Mutational analysis of an antibody Fv directed at a bacterial WYL domain-containing protein

The starting design was an antibody Fv, modelled with its heavy-chain (HC) and light-chain (LC) loops resting across strands, loops and helices of a bacterial WYL domain-containing protein. All structures and effects on binding described here came from a structure prediction model, and none from laboratory testing.

Target sequence: MLVPAEIFKAVLEGLLNQKSISITYHSPENEEESHREIDPYHLFNYRGTWHLIAYCHMRKGIRDFSLGRITEVKTLNEDFKKLKDFDKRDYFNSSFGIYKGQHLKNVTLRFSPVKPRWIKGQVWHKDQKAKTLRDGSLEISFPVSDFTEIKMEVLRHGDAVEVIKPKALRDLIREEAENILITY

Starting design: VH: EVQLLESGGGVVQPGGSLRLSCAASGFSVDDINMNWVRQAPGRGLEWVSAIDPFIDTTYYADSVKGRFTISRDNSKNTLYLQMNSLRAEDTAVYYCAKEGYFRSGGTLVTKIAYWGQGTLVTVSS VL: DIVMTQSPLSLPVTPGEPASISCRSSQSLLDDDGLTYLDWYLQKPGQSPQLLIYLVSNRASGVPDRFSGSGSGTDFTLKISRVEAEDVGVYYCMQSYDFPYTFGQGTRLEIK

Computed backbone of the complex, before any changes:
Amino acid sequence: MLVPAEIFKAVLEGLLNQKSISITYHSPENEEESHREIDPYHLFNYRGTWHLIAYCHMRKGIRDFSLGRITEVKTLNEDFKKLKDFDKRDYFNSSFGIYKGQHLKNVTLRFSPVKPRWIKGQVWHKDQKAKTLRDGSLEISFPVSDFTEIKMEVLRHGDAVEVIKPKALRDLIREEAENILITY
Amino acid sequence: EVQLLESGGGVVQPGGSLRLSCAASGFSVDDINMNWVRQAPGRGLEWVSAIDPFIDTTYYADSVKGRFTISRDNSKNTLYLQMNSLRAEDTAVYYCAKEGYFRSGGTLVTKIAYWGQGTLVTVSS
Amino acid sequence: DIVMTQSPLSLPVTPGEPASISCRSSQSLLDDDGLTYLDWYLQKPGQSPQLLIYLVSNRASGVPDRFSGSGSGTDFTLKISRVEAEDVGVYYCMQSYDFPYTFGQGTRLEIK
Repeated sequence: MLVPAEIFKAVLEGLLNQKSISITYHSPENEEESHREIDPYHLFNYRGTWHLIAYCHMRKGIRDFSLGRITEVKTLNEDFKKLKDFDKRDYFNSSFGIYKGQHLKNVTLRFSPVKPRWIKGQVWHKDQKAKTLRDGSLEISFPVSDFTEIKMEVLRHGDAVEVIKPKALRDLIREEAENILITY
Repeated sequence: EVQLLESGGGVVQPGGSLRLSCAASGFSVDDINMNWVRQAPGRGLEWVSAIDPFIDTTYYADSVKGRFTISRDNSKNTLYLQMNSLRAEDTAVYYCAKEGYFRSGGTLVTKIAYWGQGTLVTVSS
Repeated sequence: DIVMTQSPLSLPVTPGEPASISCRSSQSLLDDDGLTYLDWYLQKPGQSPQLLIYLVSNRASGVPDRFSGSGSGTDFTLKISRVEAEDVGVYYCMQSYDFPYTFGQGTRLEIK
């Protein structure tokens, strides 16, 4: 499912600032629309699909939301405090779904200054590393077993994300962009 | 290796008070919702109270509201039920219960999943 | 409060035969998240309760596939396709739709 940049940004802002958000959600169980007040805990990508672990005030418990099923997000003016020791490692042990026990390749992505708060709270892989550069850009590094899913994720962000390394992934992104340009 | 061990039950007169304890091991009492559930002798289960650590909120059955207080002490990893103004109808085995995570399709939920052995409270003149 | 009504309250069964337990709620347990908040618990003699079925039809870990749950809205059924001696105990439905959570009266399953 596609996730509009505004949805992703709003969810990420709620996560990073520890603010409650209101979402409109289309449940996979009945395809009906519901409205939820939630407290974002973790954002992760699993096999190309973004998921938000959050406390849901409607159901009074932790729930897993597919970002592709969120159609509206509103930041609420209400802070919340995450529980200490909420264990996120078990959800993310194979967080990108491309982790196949092959020789892992380290990927470094750079997000434009507008997006760094978006990415700080998400977990792509249990061993990921992140740093904020002086210009406000965010670099995040993590291992993958192959480039198939990460290439699609990078392309989804357009020019707001640059692959810093490895060169092989940079070349795949460049090749795709060249092929698109030739089409037009 | 989740373990729950209730204590503090006993015999008490109507109008009296008791405090039940539930010692937890294998998890922290503030990880997820904790519950008290009771069972009067020869009768069915009755949910009594829950504490939600995510929003620091407590819930009570109507039959105990205003008389019972659920609480926890994180330093002792212990859940409590303070029972005041006890009545004959409160006579029961009291279970401490922990919720766990479960999936239905792609949706994560929590359900009461781990139970202690129970402690007997008898309210008798 | 949501009232949960079970039938039968006593269920003697010959080993190897099927068993069926009904549970009705005083209101729909279907929420707008598409889930129906009905769970089943089993309390074997001398033991604490254990989760058997959650959200109508999902078996908890370690529960044999001879147990199945079904239903919708306000009417729910727990079935045991072939009763074994170890299935003896009291079966409770419980709604987790809204606080206060409430149980049915229990169904005592016994071997004839």

Numbering is sequential along each chain; residues marked HC or LC belong to the binder, and all others to the target. In CDR-H2, HC Phe54 lay against a largely hydrophobic patch of Tyr41, Tyr55, Ile62, Leu83 and Phe86, while HC Asp52 hydrogen-bonded to Tyr55. CDR-H3 contacted Ile62, Arg63 and Tyr91, and its HC Arg103 formed a salt bridge with Asp64. The light chain gathered around the loop residues Arg59 and Lys60. Each step mutated the incumbent, the best design up to that point, and was compared with it.

Step 1. HC D52W was predicted to diminish binding sharply. HC Asp52 had rested against the strand residue Tyr55 and hydrogen-bonded to it. With tryptophan, the Fv could not be placed reliably, so no new contacts could be read. The bulky indole may have fitted poorly where a short carboxylate had served. The starting design remained the incumbent.

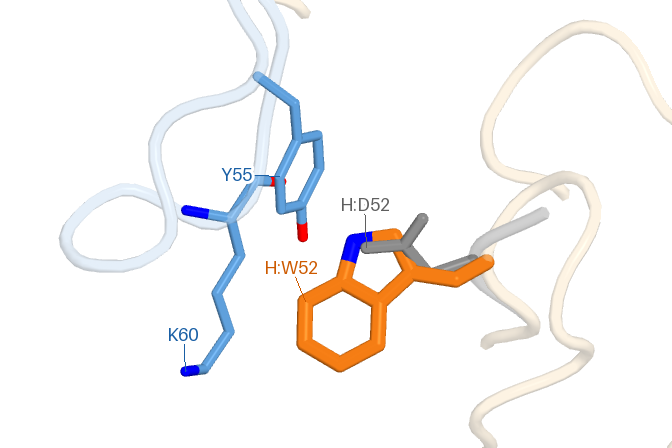
HC D52W overlaid on the earlier pose near Tyr55 and Lys60, with the old side chain in gray, the new one in orange and target residues in blue. Dashes in these pictures mark polar contacts in a single prediction; some don't hold up in repeat predictions, and the text doesn't count them.

Step 2. LC Y37F left predicted binding essentially unchanged. In CDR-L1, the tyrosine had lain against Arg59 and hydrogen-bonded to Arg63; phenylalanine, lacking the hydroxyl, only grazed Arg63. Elsewhere, LC Asp33 gained a salt bridge with Arg36, HC Asp31 met Asp85 and HC Tyr101 met Phe86. The hydroxyl thus seemed dispensable, or its loss was offset. The mutation was not retained.

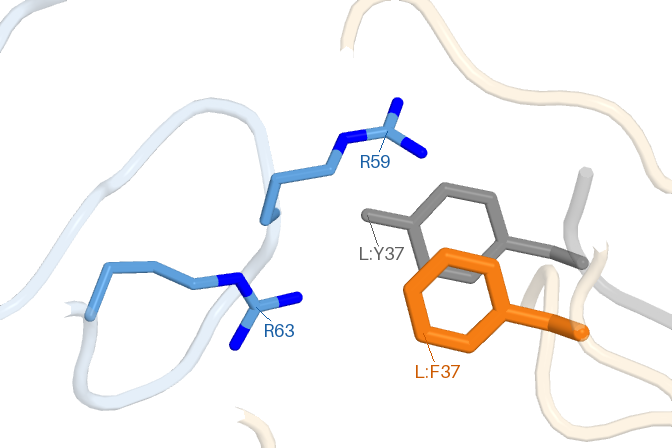
LC Y37F with target residues Arg59 and Arg63.

Step 3. HC G106E scored above the incumbent. This CDR-H3 glycine had made only marginal contact with Asp64, whereas glutamate reached the helical residue Arg69 and formed a salt bridge. Supplying a complementary charge where there had been no side chain plausibly explained the gain, which came despite LC Asp32 losing contact with Ser34. This variant became the incumbent.

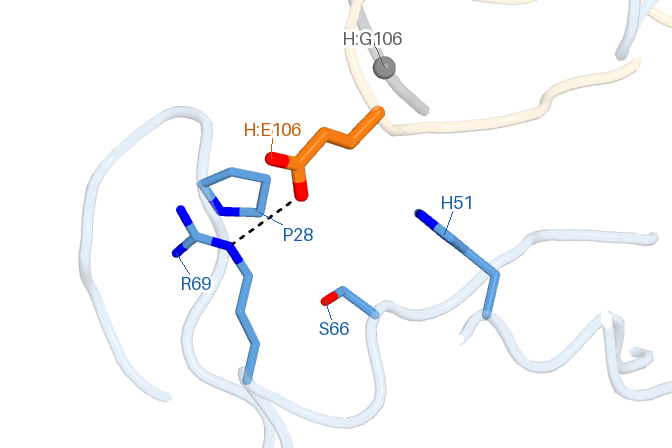
HC G106E with target residues Pro28, His51, Ser66 and Arg69.

Step 4. The combination of HC F102M, HC E106N, LC L35V and LC Y37F scored about level with the incumbent. Neutral HC Asn106 gave up the Arg69 salt bridge, LC Val35 lost the leucine's contact with Glu29, and LC Phe37 again only brushed Arg63. HC position 102 made no stable contact with either side chain. HC Asp31 also lost a salt bridge with Arg89, but HC Arg103 gained contacts with the Ser95 backbone and Phe96, and LC Asp33 paired with Arg36. Such gains may have balanced the losses, suggesting that the Arg69 bridge was not indispensable. None of the mutations was kept.

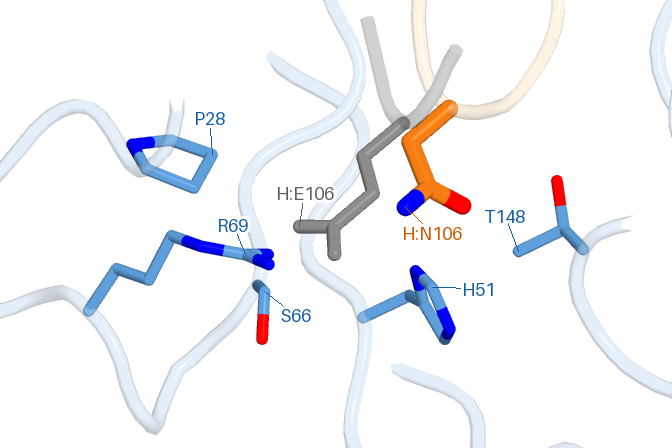
HC E106N with target residues Pro28, His51, Ser66, Arg69 and Thr148.

Step 5. HC Y101N was predicted to weaken binding. In the incumbent, this CDR-H3 tyrosine spanned Ile62 on a strand and Tyr91 on a helix, and made a backbone hydrogen bond with Ser94. Asparagine kept only the Tyr91 contact. A short polar side chain probably could not cover these nonpolar surfaces as the ring had, and a new salt bridge between LC Asp31 and Arg36 did not compensate. The tyrosine stayed.

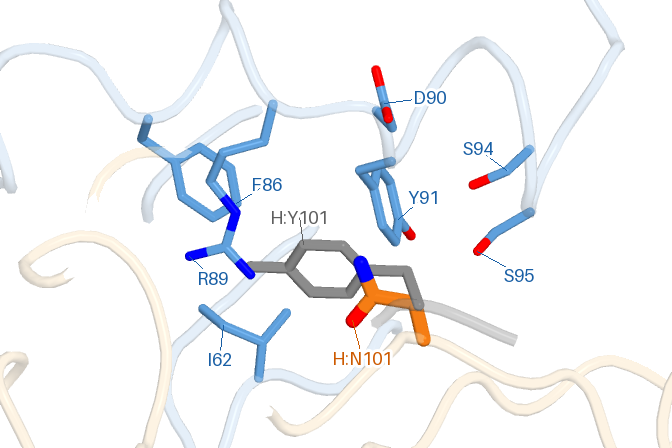
HC Y101N with target residues Ile62, Phe86, Arg89, Asp90, Tyr91, Ser94 and Ser95.

Step 6. Together, HC N33E, HC D52W, HC T110F and LC Y37D scored far below the incumbent and were discarded. No dependable pose emerged. Previously, HC Asn33 and HC Thr110 had only skimmed Lys60 and Ile62, respectively, while HC Asp52 engaged Tyr55 and LC Tyr37 engaged Arg59 and Arg63. Since HC D52W alone had caused a similar drop, it may have sufficed here, and the other mutations could not be judged.

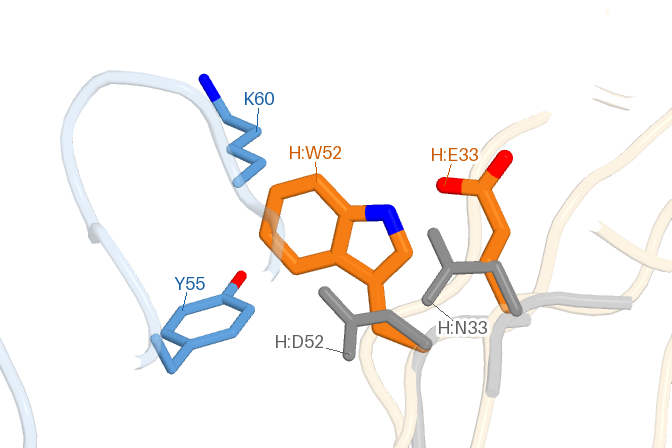
HC D52W and HC N33E overlaid on the earlier pose, with target residues Tyr55 and Lys60.

Step 7. With HC D52T, predicted binding weakened greatly, and the model again found no convincing placement. Threonine is close to aspartate in size, so bulk alone could not account for both substitutions at this position. The likelier inference was that the hydrogen bond to Tyr55, or the shape of CDR-H2, depended on the charge and geometry of the carboxylate. HC Asp52 was preserved.

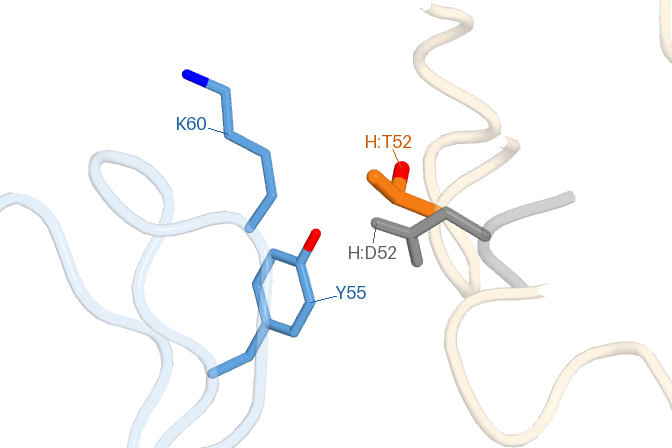
HC D52T with target residues Tyr55 and Lys60.

Step 8. LC L35Y scored much the same as the incumbent. Tyrosine lay against the loop residue Glu29 just as leucine had, so the larger side chain found no additional partner. Elsewhere, HC Asp31 shifted from Arg89 to Asp85, HC Asp30 also approached Asp85, and HC Tyr101 touched Phe86. LC position 35 appeared tolerant, and the incumbent stood.

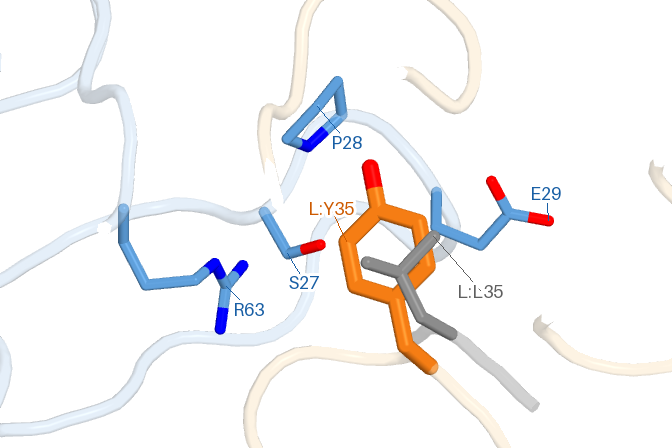
LC L35Y with target residues Ser27, Pro28, Glu29 and Arg63.

Step 9. LC D31T had no appreciable effect on predicted binding. Threonine maintained the aspartate's contact with Arg59 but could not form its salt bridge. A new bridge between LC Asp98 and Lys60 may have made up the difference. In the heavy chain, HC Val109 gained contact with Arg63, HC Tyr59 left Lys60, and HC Asp31 moved from Arg89 toward the like-charged Asp87. The mutation was not carried forward.

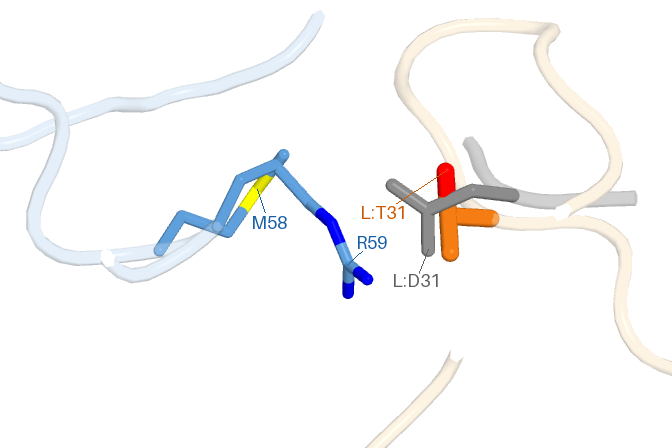
LC D31T with target residues Met58 and Arg59.

Step 10. HC D31S was predicted to boost binding. This CDR-H1 aspartate had formed a salt bridge and a backbone hydrogen bond with Arg89, although the bridge had vanished in several variants without a net penalty. Serine instead rested against the loop residue Asp85, and HC Ser28 gained a hydrogen bond to that same residue. A small neutral side chain may have let CDR-H1 settle beside this acidic loop with less repulsion, even though HC Asp30 now lay close to Asp85. The variant, which also carried HC G106E, became the incumbent.

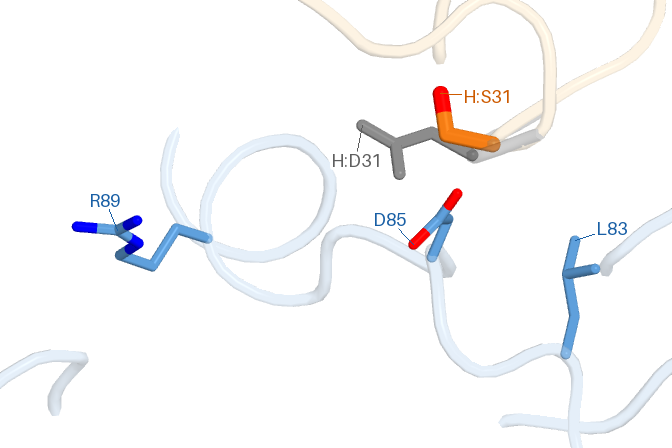
HC D31S with target residues Leu83, Asp85 and Arg89.

Step 11. LC Y37L scored below the incumbent and was dropped. Leucine lost the hydrogen bond to Arg63 and only just reached Arg59. LC Ser96 lost its backbone hydrogen bond to Arg59, and CDR-L1 rearranged, with LC Asp33 replacing LC Asp31 and LC Asp32 as the partner of Arg36. The earlier tolerance of phenylalanine suggested that an aromatic ring suited these arginines better than a branched side chain. However, phenylalanine had also given up the tyrosine's main contacts, so contacts alone did not explain the difference.

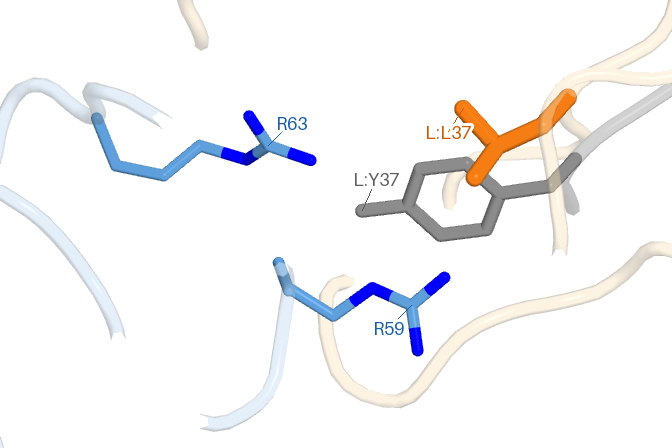
LC Y37L with target residues Arg59 and Arg63.

Step 12. HC S28G, HC F54L, HC E106L and LC Y37R were jointly predicted to diminish binding severely. The complex could not be modelled with confidence. The mutations removed the hydroxyl facing Asp85, the ring on the hydrophobic patch and the charge paired with Arg69, and introduced a positive charge where the tyrosine had met Arg59 and Arg63. Any of these could have contributed, and none was isolated. The incumbent was unchanged.

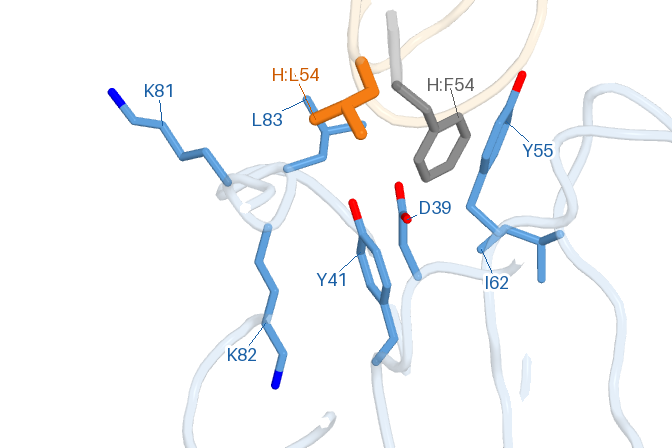
HC F54L overlaid on the earlier pose, with target residues Asp39, Tyr41, Tyr55, Ile62, Lys81, Lys82 and Leu83.

Step 13. The set HC F54W, HC K98R, HC E106D and LC D32G was predicted to strengthen binding. HC Trp54 covered the same patch as the phenylalanine, presumably with more surface. HC Arg98 preserved the lysine's salt bridge with Asp90, and HC Asp106 kept the bridge with Arg69 while losing a contact with Pro28. LC Gly32 surrendered a salt bridge with Arg36, but its flexibility may have helped LC Asp33 reach Tyr25 and Arg63. HC Leu108 gained contact with Ser95, while HC Val109, LC Leu35 and LC Ser96 lost contacts. The improvement could not be assigned to any one mutation, and all four passed into the new incumbent.

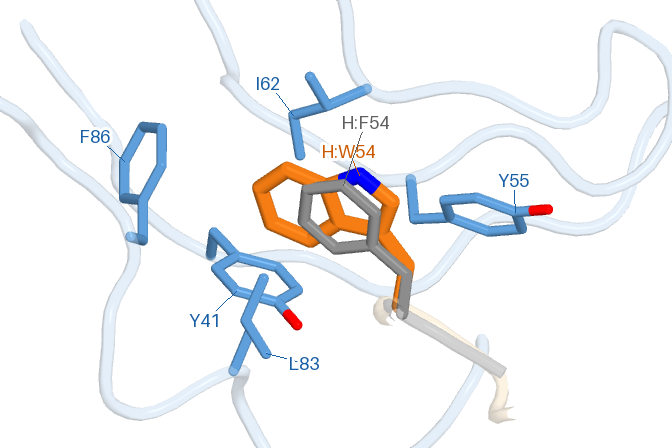
HC F54W with target residues Tyr41, Tyr55, Ile62, Leu83 and Phe86.

Step 14. Introducing HC L108F weakened predicted binding. The CDR-H3 leucine had lain against the helical residues Tyr91 and Ser95, with a backbone hydrogen bond to Asp64. Phenylalanine left Tyr91, leaned against Asp64 and moved its backbone hydrogen bond to Arg63. Although HC Thr107 gained a bond to the Asp64 backbone, HC Arg103 lost its salt bridge with that residue, and LC Asp33 withdrew from Tyr25 and Arg63. The larger, rigid ring apparently displaced the loop, and leucine was retained.

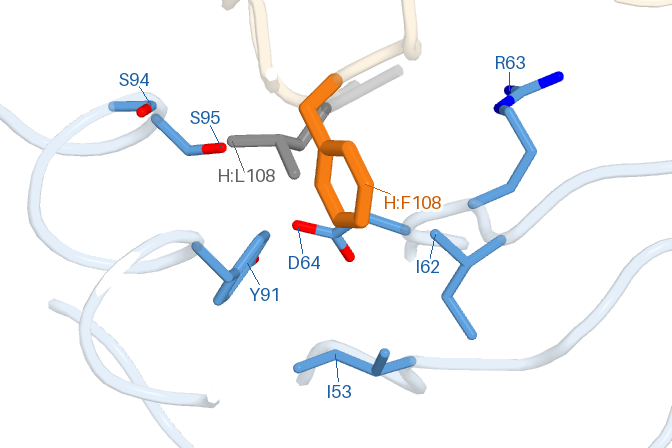
HC L108F with target residues Ile53, Ile62, Arg63, Asp64, Tyr91, Ser94 and Ser95.

Step 15. A variant bearing HC Y101F, HC D106K, LC G32D and LC Y97I scored far below the incumbent and yielded no reliable pose. HC Tyr101 had contacted Ile62, Asp90 and Tyr91, and LC Tyr97 had held Arg59 through packing and a backbone hydrogen bond. LC G32D merely restored the starting residue. Reversing the charge opposite Arg69 was a plausible cause, but it was not tested alone. The variant was set aside.

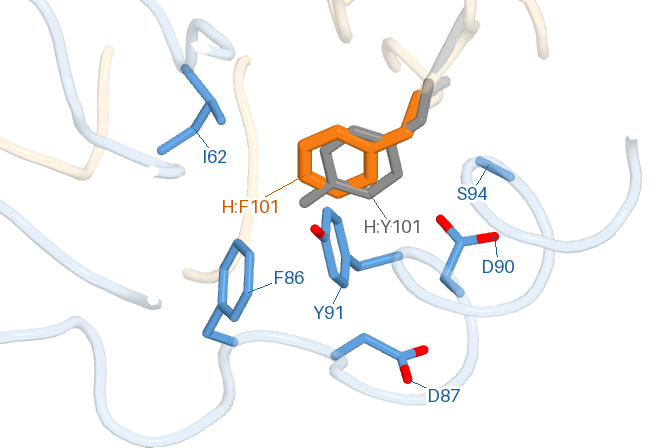
HC Y101F with target residues Ile62, Phe86, Asp87, Asp90, Tyr91 and Ser94.

The best design overall came from step 13 and differed from the start by HC D31S, HC F54W, HC K98R, HC G106D and LC D32G. It scored far above the starting design, and its predicted interface was of moderate confidence.

Final design: VH: EVQLLESGGGVVQPGGSLRLSCAASGFSVDSINMNWVRQAPGRGLEWVSAIDPWIDTTYYADSVKGRFTISRDNSKNTLYLQMNSLRAEDTAVYYCAREGYFRSGDTLVTKIAYWGQGTLVTVSS VL: DIVMTQSPLSLPVTPGEPASISCRSSQSLLDGDGLTYLDWYLQKPGQSPQLLIYLVSNRASGVPDRFSGSGSGTDFTLKISRVEAEDVGVYYCMQSYDFPYTFGQGTRLEIK

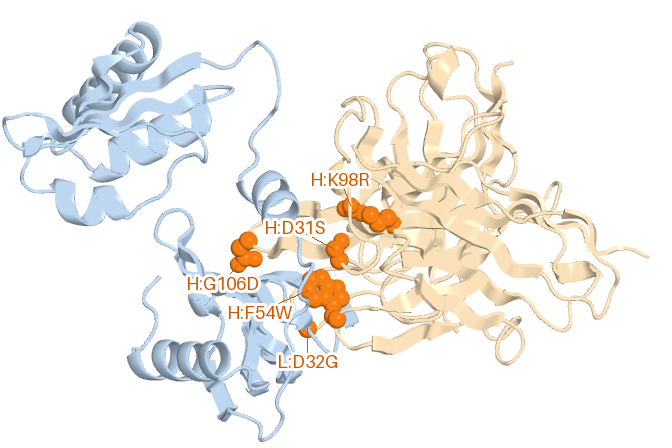
The whole final complex, with the target in pale blue, the binder in pale orange and side chains that differ from the start as orange spheres.

The predictions favored an interface centered on CDR-H2, with aspartate at HC 52 bonded to Tyr55 and a large aromatic residue at HC 54 covering Tyr41, Tyr55, Ile62, Leu83 and Phe86. In CDR-H3, they favored tyrosine at HC 101 across Ile62 and Tyr91, leucine at HC 108, and an acidic residue at HC 106 opposite Arg69; the best design also placed arginines at HC 98 and HC 103 against Asp90 and Asp64. Small neutral polar residues at HC 28 and HC 31 suited Asp85, and an aromatic ring at LC 37 suited the region of Arg59 and Arg63, while LC 31 and LC 35 tolerated the changes tried. The models argued against replacing HC Asp52, shrinking HC Tyr101 to a small polar residue, enlarging HC Leu108 or making LC 37 aliphatic. Positive charges facing the target's arginines also looked unfavorable, although that evidence came only from combined mutations.